# Fitting a nanobody to a greasy, charged patch on an oxidase-like domain

The target is a pyridoxamine 5'-phosphate oxidase N-terminal domain-containing protein from unclassified Chloroflexota, possibly one domain of a longer chain. The binder is a nanobody, a single antibody domain that grips mainly through three loops, CDR1 to CDR3. Both chains are numbered sequentially from their first residue.

Target sequence: MVQRATALSERARRFLLEPRGAVLGTLNPDRSPHLTVIWYELREDEIVFNTTASRVKARNLSRDPRASILVGDMSIYVRIDGRGREVASGGDALEDIRRLAIRYDGPEAAERQVREVWSKQDRVTYALSIERVYEYGLE

Starting nanobody: QVQLVESGGGLVQAGGSLRLSCAASGFTVEYYLMAWYRQAPGKEREWVAAIFPGGSRTKYADSVKGRFTISRDNAKNTVYLQMNSLKPEDTAVYYCYVLLTGDYWGQGTQVTVSA

Here is the predicted structure of the unmutated complex.
Amino acid sequence: MVQRATALSERARRFLLEPRGAVLGTLNPDRSPHLTVIWYELREDEIVFNTTASRVKARNLSRDPRASILVGDMSIYVRIDGRGREVASGGDALEDIRRLAIRYDGPEAAERQVREVWSKQDRVTYALSIERVYEYGLE
Amino acid sequence: QVQLVESGGGLVQAGGSLRLSCAASGFTVEYYLMAWYRQAPGKEREWVAAIFPGGSRTKYADSVKGRFTISRDNAKNTVYLQMNSLKPEDTAVYYCYVLLTGDYWGQGTQVTVSA
Repeated sequence: MVQRATALSERARRFLLEPRGAVLGTLNPDRSPHLTVIWYELREDEIVFNTTASRVKARNLSRDPRASILVGDMSIYVRIDGRGREVASGGDALEDIRRLAIRYDGPEAAERQVREVWSKQDRVTYALSIERVYEYGLE
Repeated sequence: QVQLVESGGGLVQAGGSLRLSCAASGFTVEYYLMAWYRQAPGKEREWVAAIFPGGSRTKYADSVKGRFTISRDNAKNTVYLQMNSLKPEDTAVYYCYVLLTGDYWGQGTQVTVSA
């Protein structure tokens, strides 16, 4: 049974603490959906992710902040609807992607990617507000 | 308060073994990436091993693969580093690390491996 709420349950919080694959949905200029796979982190009561300022998802969010994230699979998932806002750029955003990379791939891979790739990009960090929550399979 | 308290360091002969412990408080070790780093005199701190949240997925630096094992005891809220076949090159201060909303470090424990 899908459970609907305006805040994460404790079970959903524990589910999201693990480094799971996530799909971010944003709105294209013509209102069609744009879907990408992202790394995310639960930071207090927001979902944090990182991208480059030139990517479609970033341009979409700067125009229309409405977004959704789906974490999980057909047996167990959490969907969050909310609004994305830019919360970091420059060095702070670089630290955010470093921490995300540690979370998903570990410290060695993170260090290598920061040095070789991300330090040369215009990284930005977004926070997605948690406005509606749909839970399935968490009991 | 987040606290990481390392123990188990000491002096050991090459080829010997030590087990380091990192007792954690202020968070649940099961839910966060935990790692060990080390710093030898005159060198930069380097990553040694990591254990990922949830399951038992682990990763190791090439220099320690097959000799070191990171593990977690959720009931004791403690992370371990079992170090076997120690070499003089393993001499360093070993630090426990957790990734929460930021980086948190223990005070370190000295491991000295004599020839």

No structure or binding effect here was measured: models built the complexes, and the predicted effects come from scoring those interfaces.

In the starting model, the nanobody sits on target helices and nearby loops. From CDR1, Y31 and Y32 lie against target L17, and Y31 also reaches target R14, while L33 meets target I102. CDR2 places F52 on target D105 and G106, and P53 on target P19. The side chains of R57 and K59 hydrogen-bond to the backbone of target Y104 and D105. In CDR3, L99 nestles among target R99, I102 and R103, and D103 forms a salt bridge with target R98 despite having the like-charged E95 nearby. Framework residues Y37 and W47 cover target P107, with W47 also touching E108.

## A50G, Y97L and D103R

This variant changes A to G at position 50 in CDR2, and Y to L at 97 and D to R at 103 in CDR3. A50 grazes target P107, Y97 grazes target I102, and D103 holds the salt bridge with target R98.

The predicted effect is negative, so the baseline stays the starting design. The modelled interface is too uncertain to show new contacts. One plausible reason is charge: R103 would face target R98 with a matching positive charge. The other two mutations may contribute too.

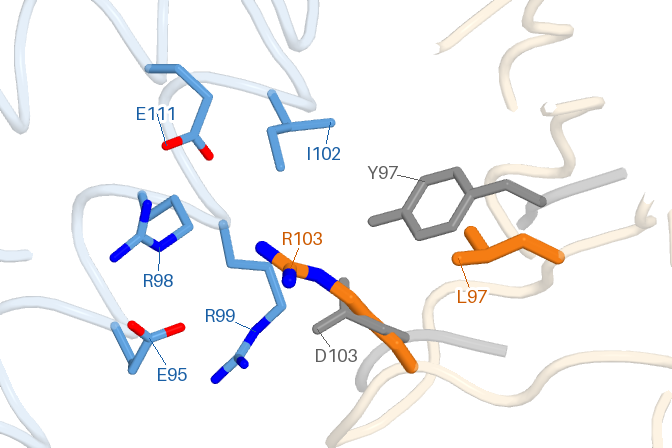
Close-up of D103R and Y97L near target E95, R98, R99 and I102, with old side chains in gray, new ones in orange and target residues in blue. Only one of the repeated predictions is pictured each time, with dashes for its possible hydrogen bonds; only those that persist from model to model count as bonds in the text.

## T28P, Y32F and G102L

Two mutations fall in CDR1, T to P at position 28 and Y to F at 32; the third is G to L at 102 in CDR3. T28 has no steady partner on the target, Y32 rests on target L17, and G102 only brushes target R99.

Predicted binding is weaker, and the baseline is unchanged. No reliable contacts emerge for the new residues. Perhaps a bulky, greasy leucine is a poor neighbor for charged R99, but the three mutations cannot be separated.

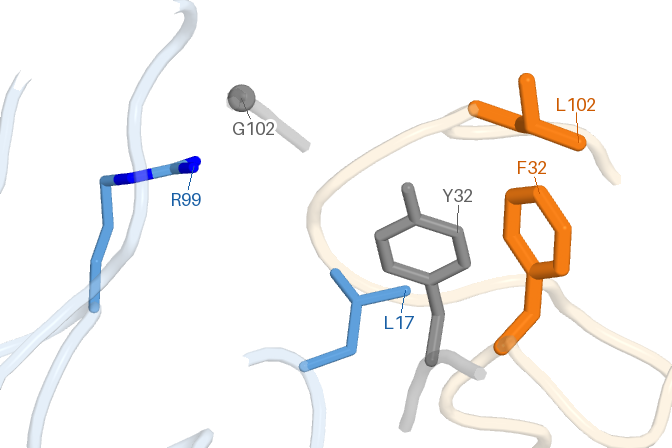
Close-up of Y32F and G102L beside target L17 and R99.

## L33A, F52Y and T58I

Here L becomes A at position 33 in CDR1, while in CDR2 F becomes Y at 52 and T becomes I at 58. L33 covers target I102, F52 lies on target D105 and G106, and T58 makes no steady contact.

Again the predicted effect is negative, leaving the baseline as it was. The model loses confidence in the interface. Alanine offers less greasy surface to I102 than leucine does, which may be part of the cost.

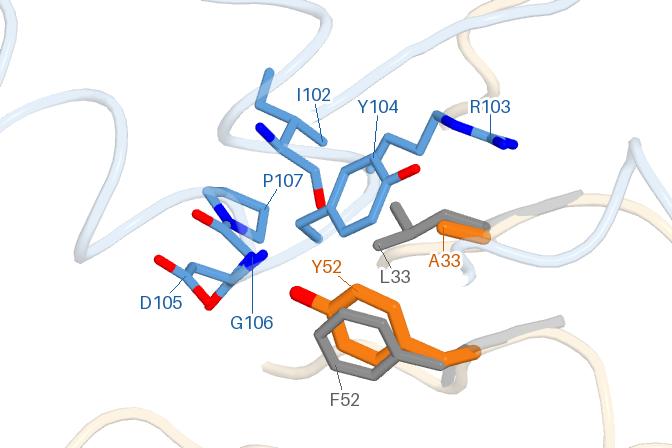
Close-up of F52Y and L33A, with the variant laid onto the earlier design's pose, around target I102, R103, D105 and G106.

## T28P and D103E

T to P at position 28 returns, now paired with D to E at 103. T28 touches nothing steadily; D103 has its salt bridge with target R98 and its uneasy neighbor, target E95.

Predicted binding is stronger, and this variant becomes the baseline, carrying P28 and E103. Its listed contacts match the old ones: P28 remains without a steady partner, and E103 keeps both the salt bridge and the nearby like charge. Glutamate's longer side chain may suit the arginine better, though the contacts don't show it, and P28 could share the credit.

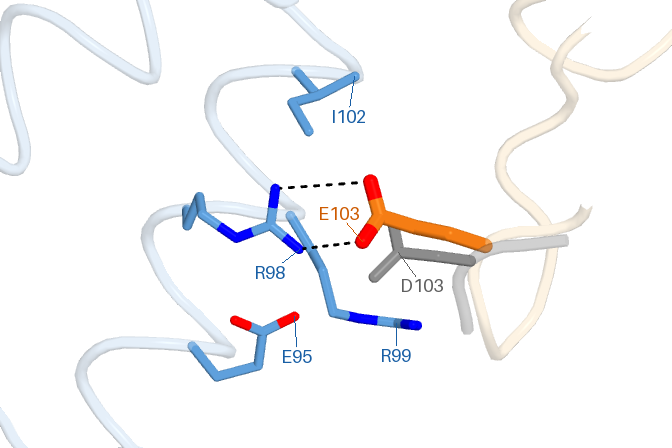
Close-up of D103E near target E95, R98, R99 and I102.

## Y97V and L100Y

Both mutations are in CDR3: Y to V at position 97 and L to Y at 100. Y97 lightly touches target I102, while L100 uses its backbone to hydrogen-bond with target R99.

The predicted effect is strongly negative, so the baseline holds. No dependable interface remains to inspect. Since L100's bond comes from its backbone, the new side chain doesn't remove it directly; a bulkier residue may instead disturb the loop.

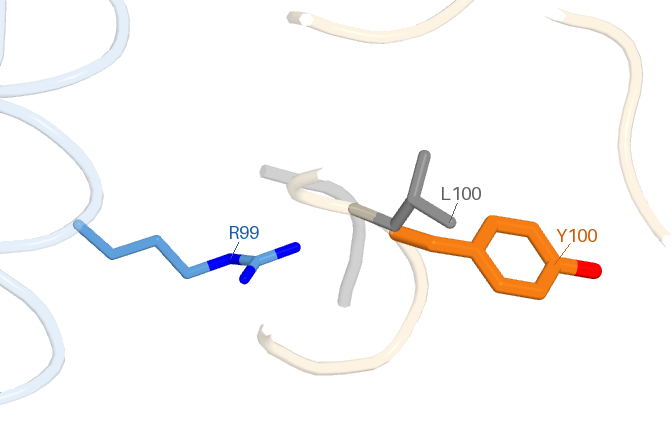
Close-up of L100Y beside target R99.

## L33F and E103D

This variant puts F in place of L at position 33 and turns E back to D at 103. L33 sits on target I102; E103 pairs with target R98 close to E95.

Predicted binding is weaker, and the baseline keeps L33 and E103. Curiously, F33 touches more of the target, adding G106 and P107 to I102, and F52 gains contact with target R103. D103 retains its salt bridge. The contacts don't explain the loss, a reminder that more contact need not mean a better prediction.

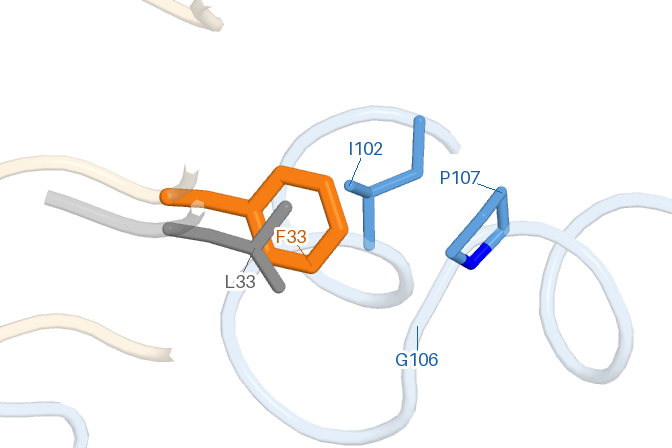
Close-up of L33F against target I102, G106 and P107.

## Y97S

A single mutation, Y to S at position 97, tests the tyrosine that skims target I102.

The predicted effect is strongly negative, and the baseline doesn't move. Confidence in the modelled interface disappears. With nothing else changed, the loss belongs to this position: serine lacks the aromatic ring, which seems to matter more than its slight contact suggests.

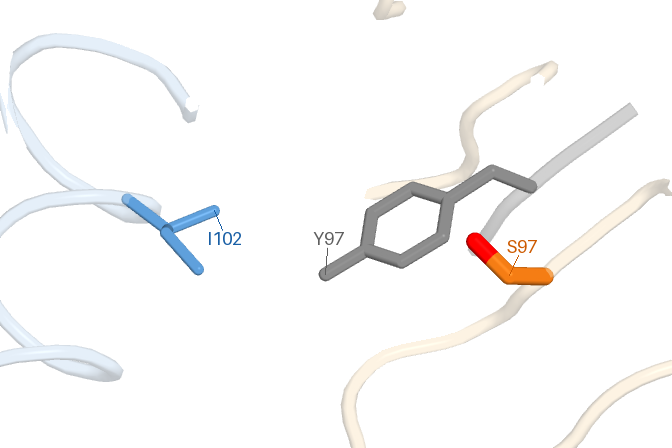
Close-up of Y97S near target I102.

## M34S, P53Y and G102E

The mutations are M to S at position 34 in CDR1, P to Y at 53 in CDR2 and G to E at 102 in CDR3. M34 has no steady contact, P53 lies against target E18 and P19, and G102 brushes target R99.

Predicted binding is stronger, and all three mutations join the baseline. Y53 now reaches target L17 as well as E18 and P19. S34 and E102 have no steady partners, but binder T101 gains contact with target R43. The larger aromatic surface at 53 is a likely contributor, not a proven sole cause.

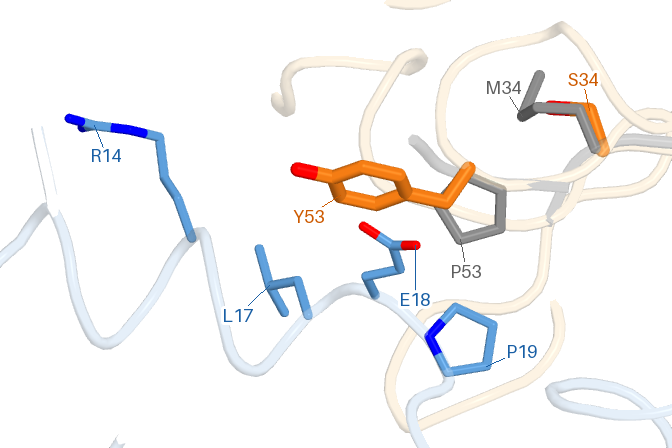
Close-up of P53Y and M34S near target R14, L17, E18 and P19.

## F52Y and Y97F

The two aromatic residues trade types: F to Y at position 52, Y to F at 97. F52 covers target D105 and G106, and Y97 lightly meets target I102.

The predicted effect is strongly negative; the baseline stays put. Neither new residue has a trustworthy placement. Each mutation keeps a ring and alters only a hydroxyl, so polarity may matter at one or both positions.

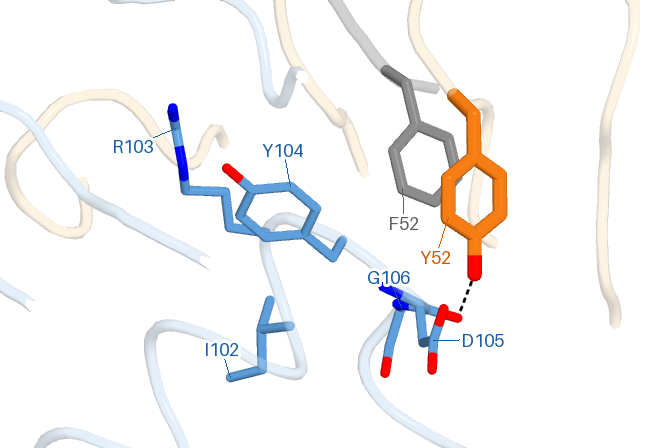
Close-up of F52Y near target R103, Y104, D105 and G106.

## L33I and Y53Q

L becomes I at position 33, and Y becomes Q at 53. L33 rests on target I102, while Y53 spans target L17, E18 and P19.

Predicted binding is far weaker, and the baseline is retained. I33 still meets I102, but Q53 keeps only P19. Swapping an aromatic ring for a polar chain probably sacrifices greasy contact with L17, although I33 may also carry some blame.

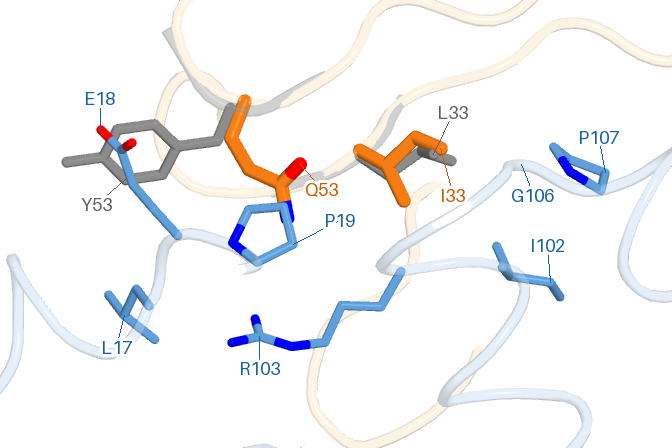
Close-up of Y53Q and L33I around target L17, E18, P19 and I102.

## K59H

K to H at position 59 is the only mutation. The lysine side chain hydrogen-bonds to the backbone of target D105.

The predicted effect is strongly negative, so K59 remains in the baseline. The model no longer gives a confident interface. Histidine is shorter and mostly uncharged at neutral pH, so it may be unable to replace lysine's reach and charge near D105.

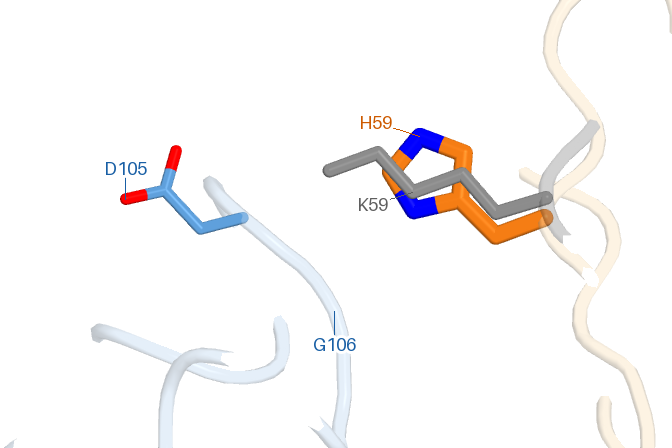
Close-up of K59H beside target D105 and G106.

## R57L and L99Q

This variant replaces R with L at position 57 and L with Q at 99. R57's side chain hydrogen-bonds to the backbone of target Y104; L99 fits among target R99, I102 and R103.

Predicted binding is far weaker, and the baseline is untouched. Neither replacement has a reliable pose. Leucine's side chain cannot hydrogen-bond, and glutamine is a more polar partner for I102, so either change could hurt.

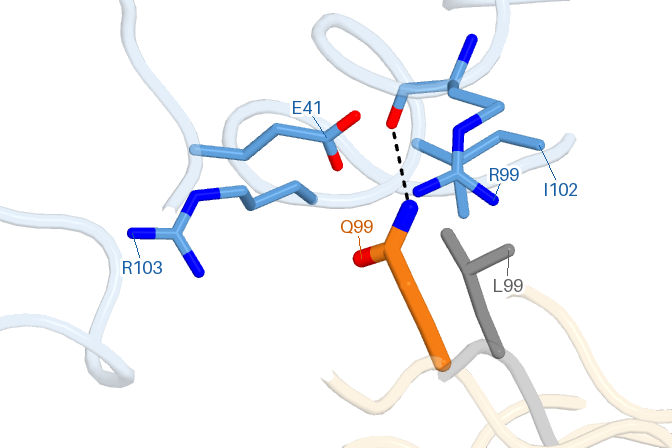
Close-up of L99Q among target E41, R99, I102 and R103.

## Y31G, R57T and E103Y

Y becomes G at position 31, R becomes T at 57, and E becomes Y at 103. Y31 covers target R14 and L17, R57 bonds to the backbone of target Y104, and E103 pairs with target R98.

The predicted effect is strongly negative, and the baseline survives intact. No confident interface is left. Together the mutations remove an aromatic ring, a long charged chain and the salt bridge's negative charge, so the cost cannot be assigned to one.

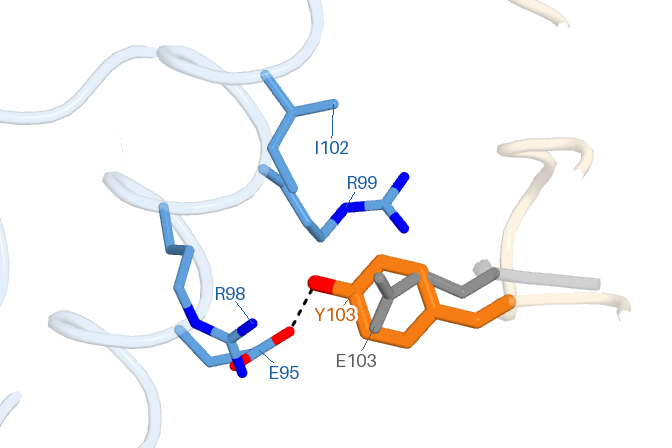
Close-up of E103Y near target E95, R98, R99 and I102.

## Y53F

Y to F at position 53 removes just a hydroxyl from the ring that covers target L17, E18 and P19.

Predicted binding is stronger, and F53 enters the baseline. It touches the same three residues. Because the mutation stands alone, the gain is its own; the less polar ring may simply be easier to bury against L17 and P19.

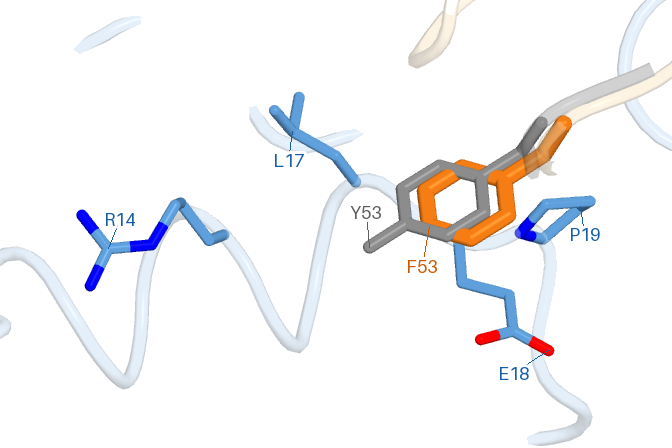
Close-up of Y53F near target R14, L17, E18 and P19.

## F53P, L100D and E103D

The mutations are F to P at position 53, L to D at 100 and E to D at 103. F53 covers target L17, E18 and P19, L100 skims target E41, and E103 pairs with target R98.

Predicted binding is far weaker, so the baseline stands. P53 retains only P19, and D100 still skims E41, where two negative charges may repel. Binder T101 loses its hydrogen bond to E41. D103 actually adds a salt bridge and packing with target R99, evidently not enough to compensate.

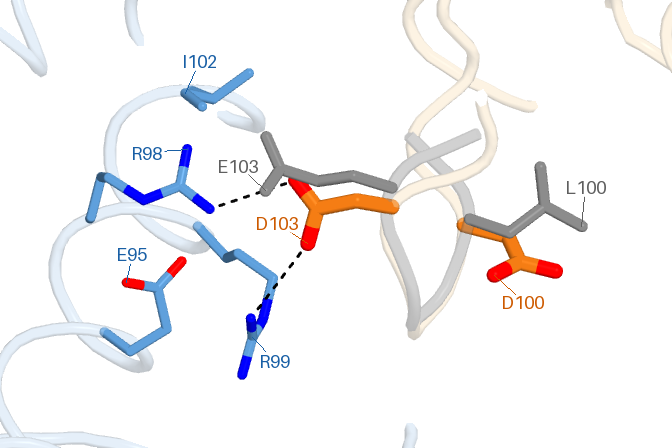
Close-up of E103D and L100D near target E95, R98, R99 and I102.

## The final design

The last baseline is the best design overall, with a confident modelled interface and far stronger predicted binding than the start. It carries T28P, M34S, P53F, G102E and D103E.

Final nanobody: QVQLVESGGGLVQAGGSLRLSCAASGFPVEYYLSAWYRQAPGKEREWVAAIFFGGSRTKYADSVKGRFTISRDNAKNTVYLQMNSLKPEDTAVYYCYVLLTEEYWGQGTQVTVSA

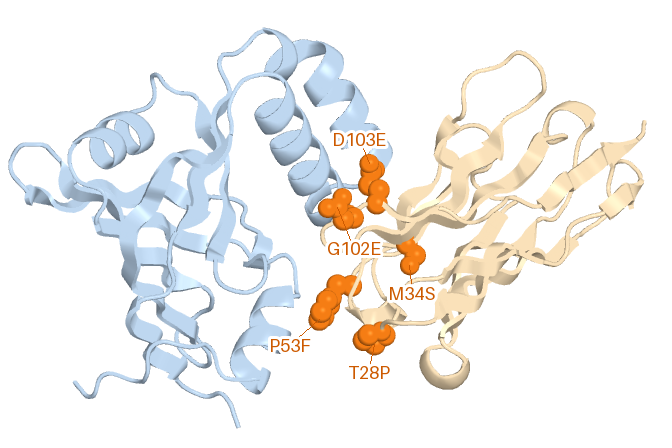
The whole final complex, with the target in pale blue, the binder in pale orange and side chains that differ from the start as orange spheres.

## What this target wants from a binder

The predictions favor a broad aromatic side chain at position 53, over target L17, E18 and P19. Phenylalanine beats tyrosine in a direct comparison, while proline and glutamine fare worse in mixed variants.

At 59, keep lysine: histidine alone is costly. At 57, arginine looks valuable for its bond to the backbone of target Y104, though leucine and threonine were tried only alongside other mutations. Position 97 favors tyrosine. Serine fails alone, and leucine, valine and phenylalanine all sit in losing combinations.

Target I102 calls for greasy partners, with leucine the safest choice at 33 and 99. Phenylalanine at 33 shows that extra contact is no guarantee. Phenylalanine also looks preferable to tyrosine at 52, and tyrosine to glycine at 31, but neither comparison is isolated.

At 103, facing target R98, the predictions favor a negative charge, with glutamate ahead of aspartate in every mixed comparison. Avoid arginine or tyrosine there, and be wary of adding negative charge at 100, near target E41.